# Nanobody design against a Fictibacillus DUF3862 protein

The target is a DUF3862 domain-containing protein from Fictibacillus, and the sequence used here may be a single domain of it. The site combines a helical face, a lysine-bearing loop that follows it, and a small part of a strand.

Target sequence: MNKKIIFTFGILFLTACGKNEEGLDEKKTHDAVAKRALEQKVIKDGGYKANDIQLVKACEAIENGETEFKGNYIVSWKTKDDKYDRTFLLKDYKATNGDTNFKETKDKCLDF

Starting nanobody sequence: EVQLVESGGGLVQAGGSLRLSCVASGITLEGSWLAWYRQPPGNERDWVATIFLDVTVYADSVKGRFTVSRDNAKNTLYLQMNSLEPEDTATYYCWDGTRDIWGQGTLVTVSS

Here is the predicted structure of the unmutated complex.
């Protein structure tokens, strides 16, 4: 119903490349990415703040040997100053480092 | 009005302990990107510790000696400082990095 929330970065209006807001919550994704970046000391300088961590895109991820999407994403993010640029695996809004057991579905991505 | 107010600073002998508090009013600290900074006399402001959600990170110079925590019910950020050294002498500031709001600081002096 809310235009921004329902289709914040969904590509549903544009193509088959995106999902509506119900597929991935931007705030929860951002918080998960930020938390993981701190835990792993990817961004260890205390000079960053919350909105310096910018999501770039999230692509559906499928575990090797599987064919069905099960709610996992590979999320690309960066810092505002471009000093850090990484991907994390996102499962149930919990981010982990990149995982070679998952393959990105490159035509099923949300842009941020 | 939005304020962060630090307290608990004072004079303490080397090897001692001190607990700083930062009480917030007008905002809720839960979910915020929060940090402690310190400014030694005549020097630049240095990052000390960050807490975001359930994650804490520390500058190498204080790791193992300082602990940052948050009491959501009291809307208060804490810094427990143990095994204090003269080099810890500084004005300590709390910072809400989500809103970019600073406290006024509390002076900690560690005598040898």
């Amino acid at each position: 119903m809310n235009k921004k929330i329902i289709f914040t970065f969904g590509i549903l209006f544009l193509t088959a490349c995106g999902k509506n807001e119900e597929g991935l919550d931007e705030k929860k994704t951002h918080d998960a990415v930020a938390k993981r970046a701190l835990e792993q000391k990817v961004i260890k300088d205390g000079g960053y703040k919350a909105n310096d961590i910018q999501l770039v895109k999230a692509c559906e991820a499928i575990e090797n040997g599987e064919t069905e999407f099960k709610g996992n994403y590979i999320v690309s993010w960066k810092t505002k100053d471009d000093k850090y640029d990484r991907t994390f695996l996102l499962k149930d809004y919990k981010a982990t480092n990149g995982d070679t057991n998952f393959k990105e579905t490159k035509d099923k991505c949300l842009d941020f | 009005e939005v304020q962060l107010v630090e307290s608990g600073g004072g004079l303490v002998q080397a090897g001692g302990s001190l607990r700083l508090s930062c009480v917030a009013s007008g905002i809720t600290l839960e979910g915020s990107w929060l940090a402690w900074y310190r400014q030694p006399p005549g020097n630049e402001r240095d990052w000390v510790a960050t807490i975001f959600l359930d994650v804490t990170v520390y500058a190498d110079s204080v790791k193992g000696r300082f602990t940052v925590s948050r009491d959501n019910a009291k809307n208060t950020l804490y810094l427990q400082m143990n095994s204090l050294e003269p080099e810890d002498t500084a004005t300590y500031y709390c910072w809400d990095g989500t809103r970019d709001i600073w406290g006024q600081g509390t002076l900690v002096t560690v005598s040898s």

Nothing here comes from a binding experiment: structures and outcomes alike are computed predictions. Residues are numbered sequentially along each chain, not by an antibody scheme. Each variant is compared with the parent, meaning the best design at that point.

In the starting model, the binder's CDR2 lies against the target helix from Asp31 to Glu39. The binder's Trp33 reaches both helix and loop, and its framework residues Tyr37 and Trp47 meet target Gly46. In CDR3, Trp95 and Asp100 contact target Lys49.

## CDR1 and CDR2 around the helix

Status of W33F, in CDR1: predicted affinity is lower than the parent's. Binder Trp33 rests against target Leu38, Ile43, Lys49 and Ala50, and hydrogen bonds to the backbone of Tyr48. With phenylalanine, the nanobody cannot be placed reliably. The smaller ring has no NH to donate, so it probably gives up both surface and a polar anchor. Trp33 stays.

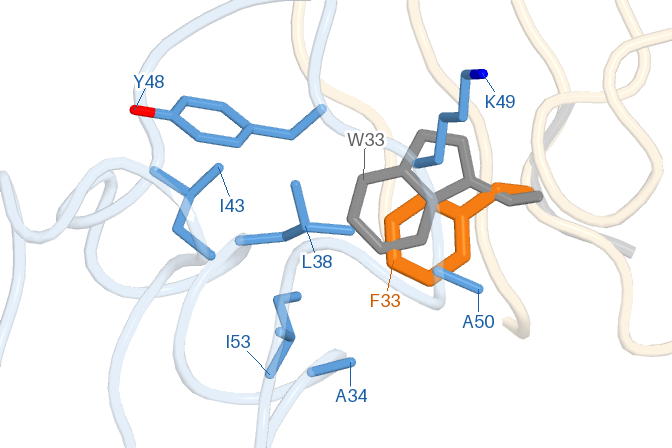
W33F among target residues including Leu38, Tyr48, Lys49 and Ala50, with the old side chain in gray, the new one in orange and the target's residues in blue. These views use one predicted model apiece and draw its polar contacts as dashes; the text counts only contacts that most of the models share.

For L53G, in CDR2, the predicted call is worse. Binder Leu53 lies against target Lys35, whereas the glycine variant has no dependable binding mode. The stem of a lysine is a useful nonpolar surface, and glycine has no side chain to cover it, which may account for the loss. The starting design remains the parent.

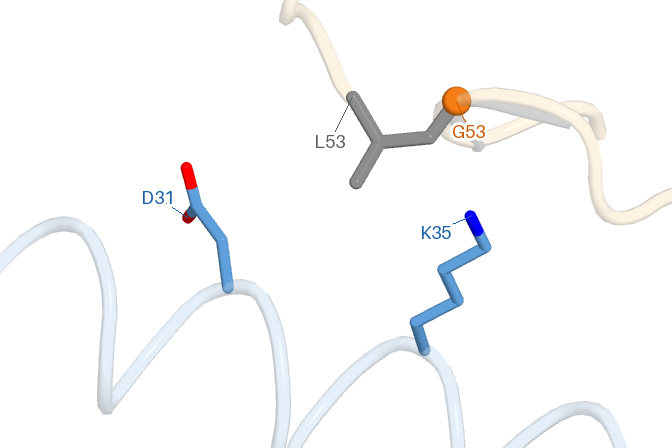
L53G beside target Asp31 and Lys35.

With V55A in place in CDR2, the target is predicted to be engaged better than by the parent. Alanine touches the same target residues as valine: Lys35, Leu38 and Glu39. Elsewhere, binder Trp33 loses contact with target Ile43, and binder Lys63 is no longer near the like charge of target Lys41. A smaller side chain may let CDR2 settle more comfortably on the helix. V55A is carried forward.

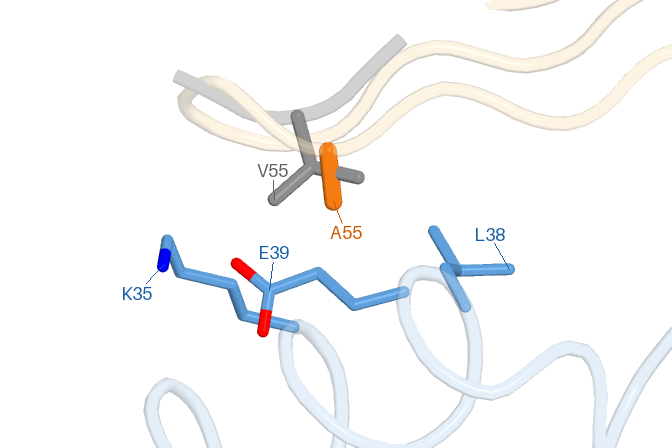
V55A with target Lys35, Leu38 and Glu39.

## CDR3 at the loop and CDR2 at the helix

Status of G97Y, in CDR3: predicted affinity falls far below the parent's. Binder Gly97 only grazes target Lys49 and Ala50, and tyrosine here leaves the complex without a trustworthy arrangement. Light contact need not mean spare room, and a large ring probably cannot fit so close to the loop. The substitution is dropped.

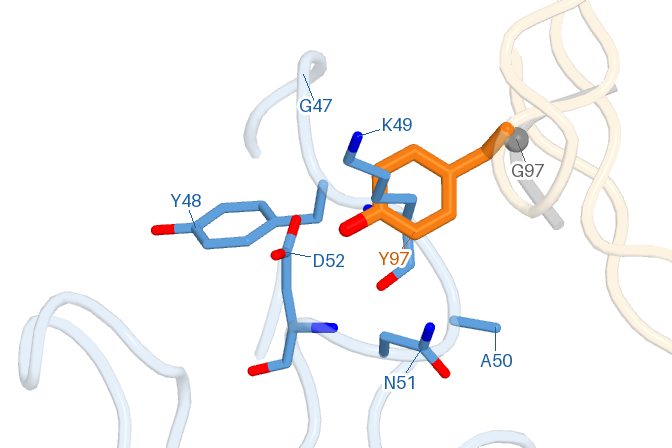
G97Y laid onto the parent's pose, beside target residues Gly47 through Asp52.

L53G, now on the parent carrying Ala55, again receives a computed call of worse. The leucine's contact with target Lys35 disappears, and glycine forms no consistent contact in its place. The same result in two backgrounds suggests that this CDR2 position needs a side chain able to reach the helix. Leucine is kept.

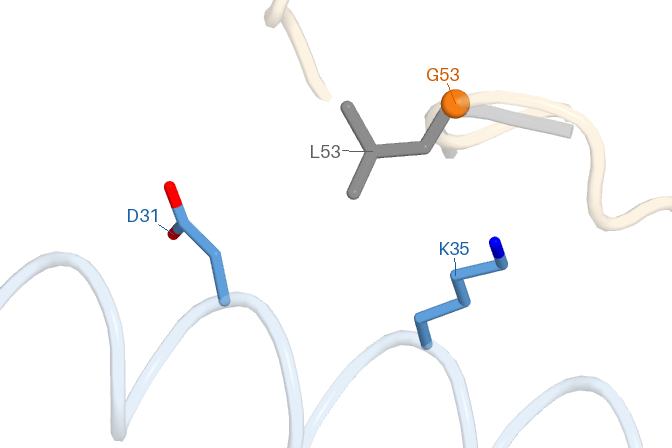
L53G in the Ala55 background, with target Asp31 and Lys35.

With F52A in CDR2, modelled engagement of the target is far worse than the parent's. Binder Phe52 covers target Asp31, Ala34 and Lys35, a patch spanning one turn of helix. The alanine variant cannot be positioned with confidence, plausibly because a methyl group leaves most of that patch bare. Phe52 stays.

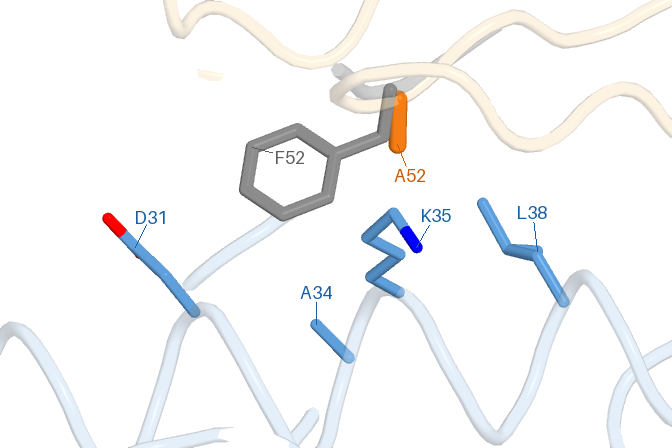
F52A overlaid on the parent's pose, facing target Asp31, Ala34, Lys35 and Leu38.

Status of G97A, in CDR3: computed affinity is diminished relative to the parent. Alanine presses against target Lys49, which glycine only brushes. The variant also gains a hydrogen bond from binder Tyr37 to the backbone of target Gly46, while binder Lys63 comes near target Lys41 again. Added contact does not guarantee a better design, and even a methyl group may disturb how CDR3 sits. Glycine is retained.

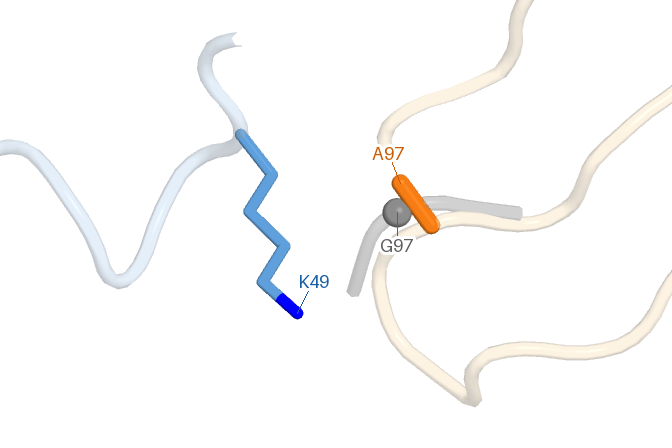
G97A next to target Lys49.

For W95F, also in CDR3, the predicted call is better. Binder Trp95 lies against target Tyr48 and Lys49, whereas phenylalanine only skims Lys49. Binder Ala55 also loses its contact with target Glu39. These losses do not explain the gain, although a smaller ring may be easier to accommodate beside the loop. W95F joins V55A in the parent.

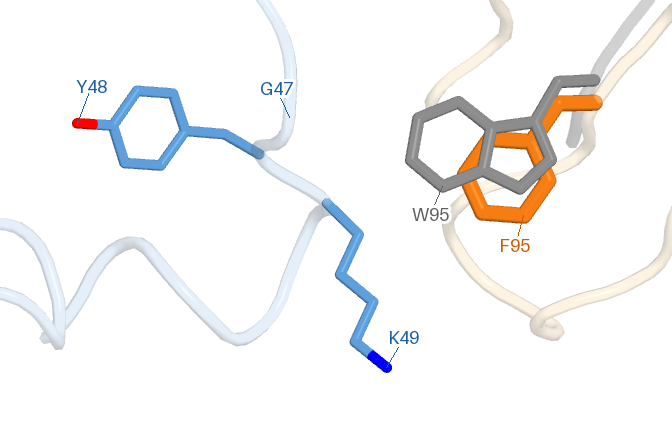
W95F with target Gly47, Tyr48 and Lys49.

With G97P in place, the target is expected to be engaged far worse than by the parent. In this parent, binder Gly97 forms a main-chain hydrogen bond with the backbone of target Ala50. The proline variant yields no reliable complex. Proline adds bulk, restricts the backbone and lacks an amide hydrogen, any of which could spoil such a close approach by CDR3. It is not kept.

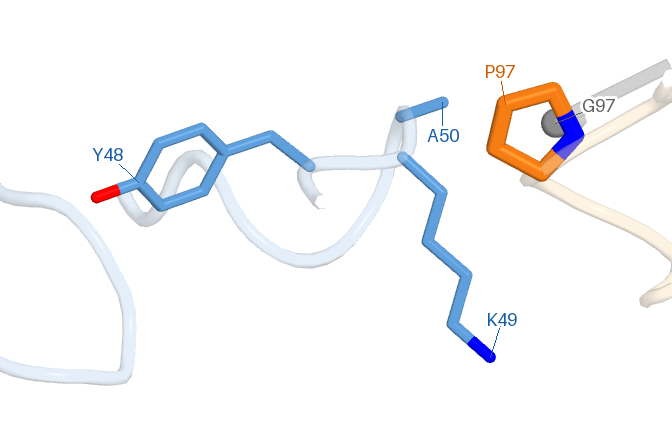
G97P superimposed on the parent's pose, near target Tyr48, Lys49 and Ala50.

## CDR2 along the helical face

Status of L53F: predicted affinity improves over the parent. Leucine touches only target Lys35, while phenylalanine extends to Asp31 as well. The rest of CDR2 adjusts too. Binder Ala55 trades target Lys35 for Glu39, the backbone of binder Thr56 hydrogen bonds to target Lys41, and binder Val57 meets target Lys44. Taken with the glycine variants, this suggests that position 53 benefits from covering more of the helix. L53F is carried forward with V55A and W95F.

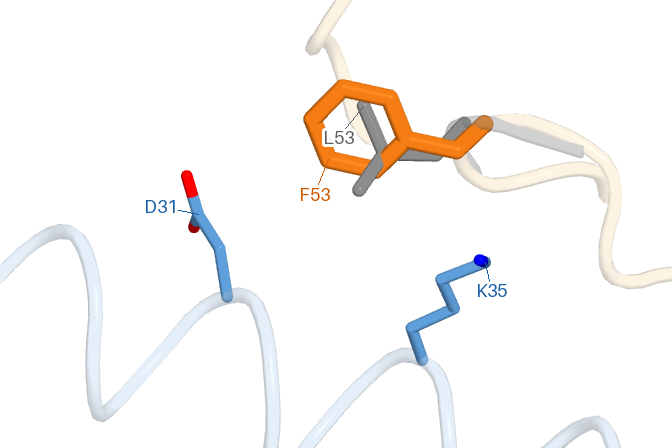
L53F alongside target Asp31 and Lys35.

For A55Y, the computed call is far worse. Binder Ala55 sits against target Leu38 and Glu39, and no convincing placement emerges with tyrosine. The likely cause is crowding, since a methyl group already reaches the helix from here. Ala55 stays.

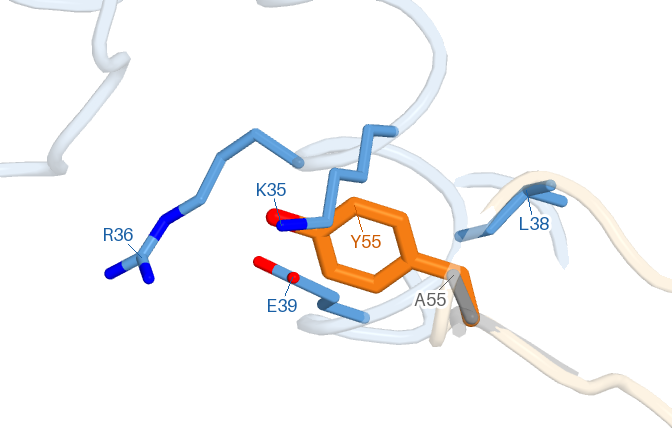
A55Y laid onto the parent's pose, with target Lys35, Arg36, Leu38 and Glu39.

With A55V restoring the original residue, predicted engagement is worse than the parent's. Valine touches target Lys35 in addition to Leu38 and Glu39, and binder Phe52 gains contact with target Leu38. However, binder Thr56 loses its backbone hydrogen bond to target Lys41, and binder Lys63 again approaches that positive charge. Alanine is thus preferred to valine in two backgrounds, consistent with a tight space, and it is retained.

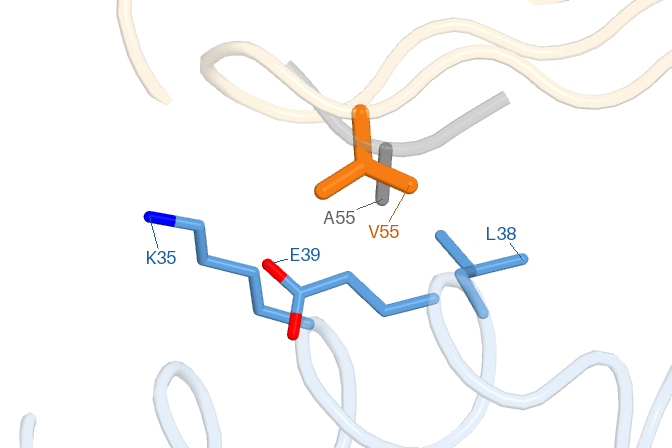
A55V facing target Lys35, Leu38 and Glu39.

Status of F52Y: modelled affinity is greatly diminished versus the parent. Tyrosine keeps the contacts with target Asp31, Ala34 and Lys35, adds Leu38, and hydrogen bonds to Asp31. Farther along CDR2, binder Thr56 and Val57 lose their respective contacts with target Lys41 and Lys44. Making room for the hydroxyl may shift CDR2, though the contacts only partly explain so large a drop. Phenylalanine is kept.

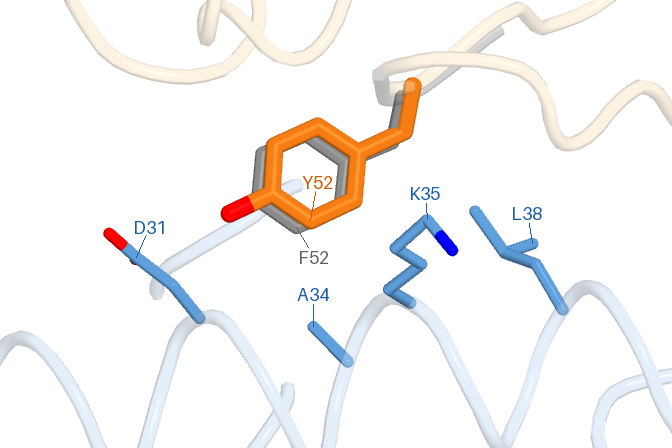
F52Y with target Asp31, Ala34, Lys35 and Leu38.

## Around target Leu38 and Lys49

G97L, in CDR3, receives a predicted call of far worse. The parent's backbone bond between binder Gly97 and target Ala50 gives way to a complex whose geometry is uncertain. Leucine, tyrosine, proline and alanine all fall short of glycine, with alanine costing least. That pattern suggests very little room, or a backbone shape that glycine adopts most easily. Gly97 stays.

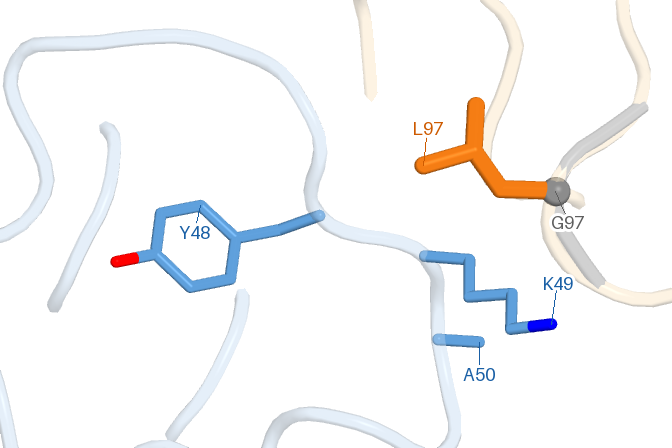
G97L overlaid on the parent's pose, beside target Tyr48, Lys49 and Ala50.

With W33L in CDR1, the target is predicted to be engaged much less well than by the parent. Binder Trp33 now contacts target Leu38, Tyr48, Lys49, Ala50 and Ile53, and still hydrogen bonds to the Tyr48 backbone. The leucine variant has no well-defined placement. Like phenylalanine, leucine is hydrophobic but lacks the breadth and the NH of an indole, so nonpolar character alone seems insufficient. Tryptophan is retained.

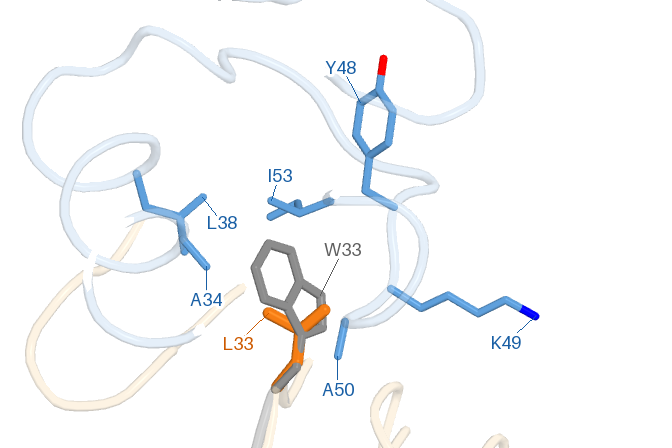
W33L on the parent's pose, among target residues including Leu38, Tyr48, Lys49, Ala50 and Ile53.

Status of T50D, in CDR2: expected affinity is far below the parent's. Binder Thr50 makes only glancing contact with target Leu38, yet aspartate leaves the binding mode unresolved. A carboxylate beside a leucine would probably have to shed water with no partner to compensate, so even a minor contact position can be sensitive to charge. The parent is unchanged.

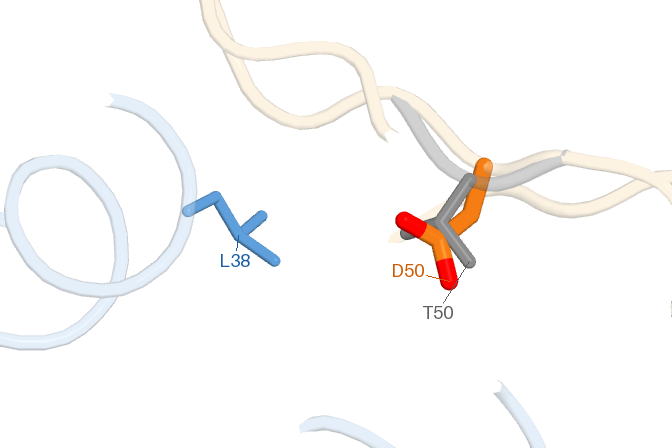
T50D superimposed on the parent's pose, near target Leu38.

For D100K, in CDR3, the computed call is far worse. Binder Asp100 lies against target Lys49 and forms a salt bridge with it. The lysine variant cannot be placed dependably. Reversing the charge removes that pairing and presumably sets two positive groups against each other. Asp100 stays.

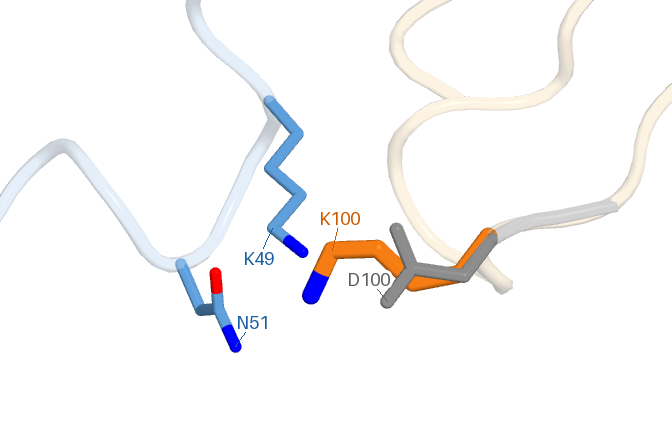
D100K laid onto the parent's pose, with target Lys49 and Asn51.

## The whole interface

The best design overall carries L53F, V55A and W95F. It is predicted to be far better than the starting nanobody, and its modelled interface is of moderate confidence.

Final nanobody sequence: EVQLVESGGGLVQAGGSLRLSCVASGITLEGSWLAWYRQPPGNERDWVATIFFDATVYADSVKGRFTVSRDNAKNTLYLQMNSLEPEDTATYYCFDGTRDIWGQGTLVTVSS

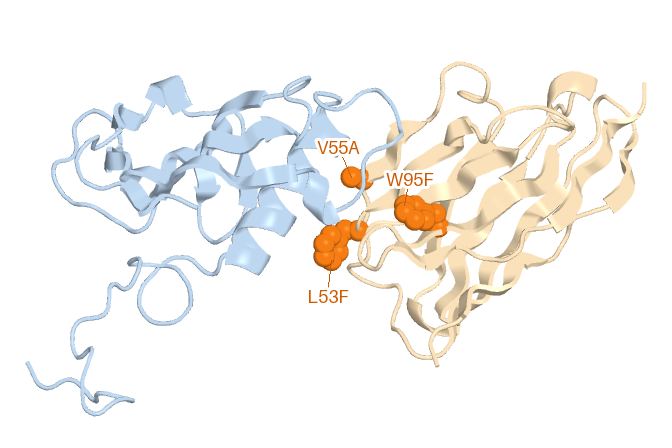
The whole final complex, with the target in pale blue, the binder in pale orange and the side chains changed by L53F, V55A and W95F as orange spheres.

Along the target helix, the predictions favor phenylalanines at binder positions 52 and 53, together covering target Asp31, Ala34 and Lys35, and a small alanine at binder position 55 against target Leu38 and Glu39. The final model also includes a salt bridge from binder Asp54 to target Lys35, and loop contacts from binder Tyr37, Trp47, Thr56 and Val57, although no variant tests these positions.

At the target loop, the predictions favor binder Trp33, which spans helix, loop and strand while bonding to the backbone of target Tyr48. In CDR3 they favor phenylalanine over tryptophan at 95, glycine at 97 for a close approach to target Ala50, and aspartate at 100 opposite target Lys49.

On the binder, they disfavor a smaller residue at 33, a negative charge at 50, either losing or hydroxylating the ring at 52, glycine at 53, added bulk at 55 or 97, and a positive charge at 100.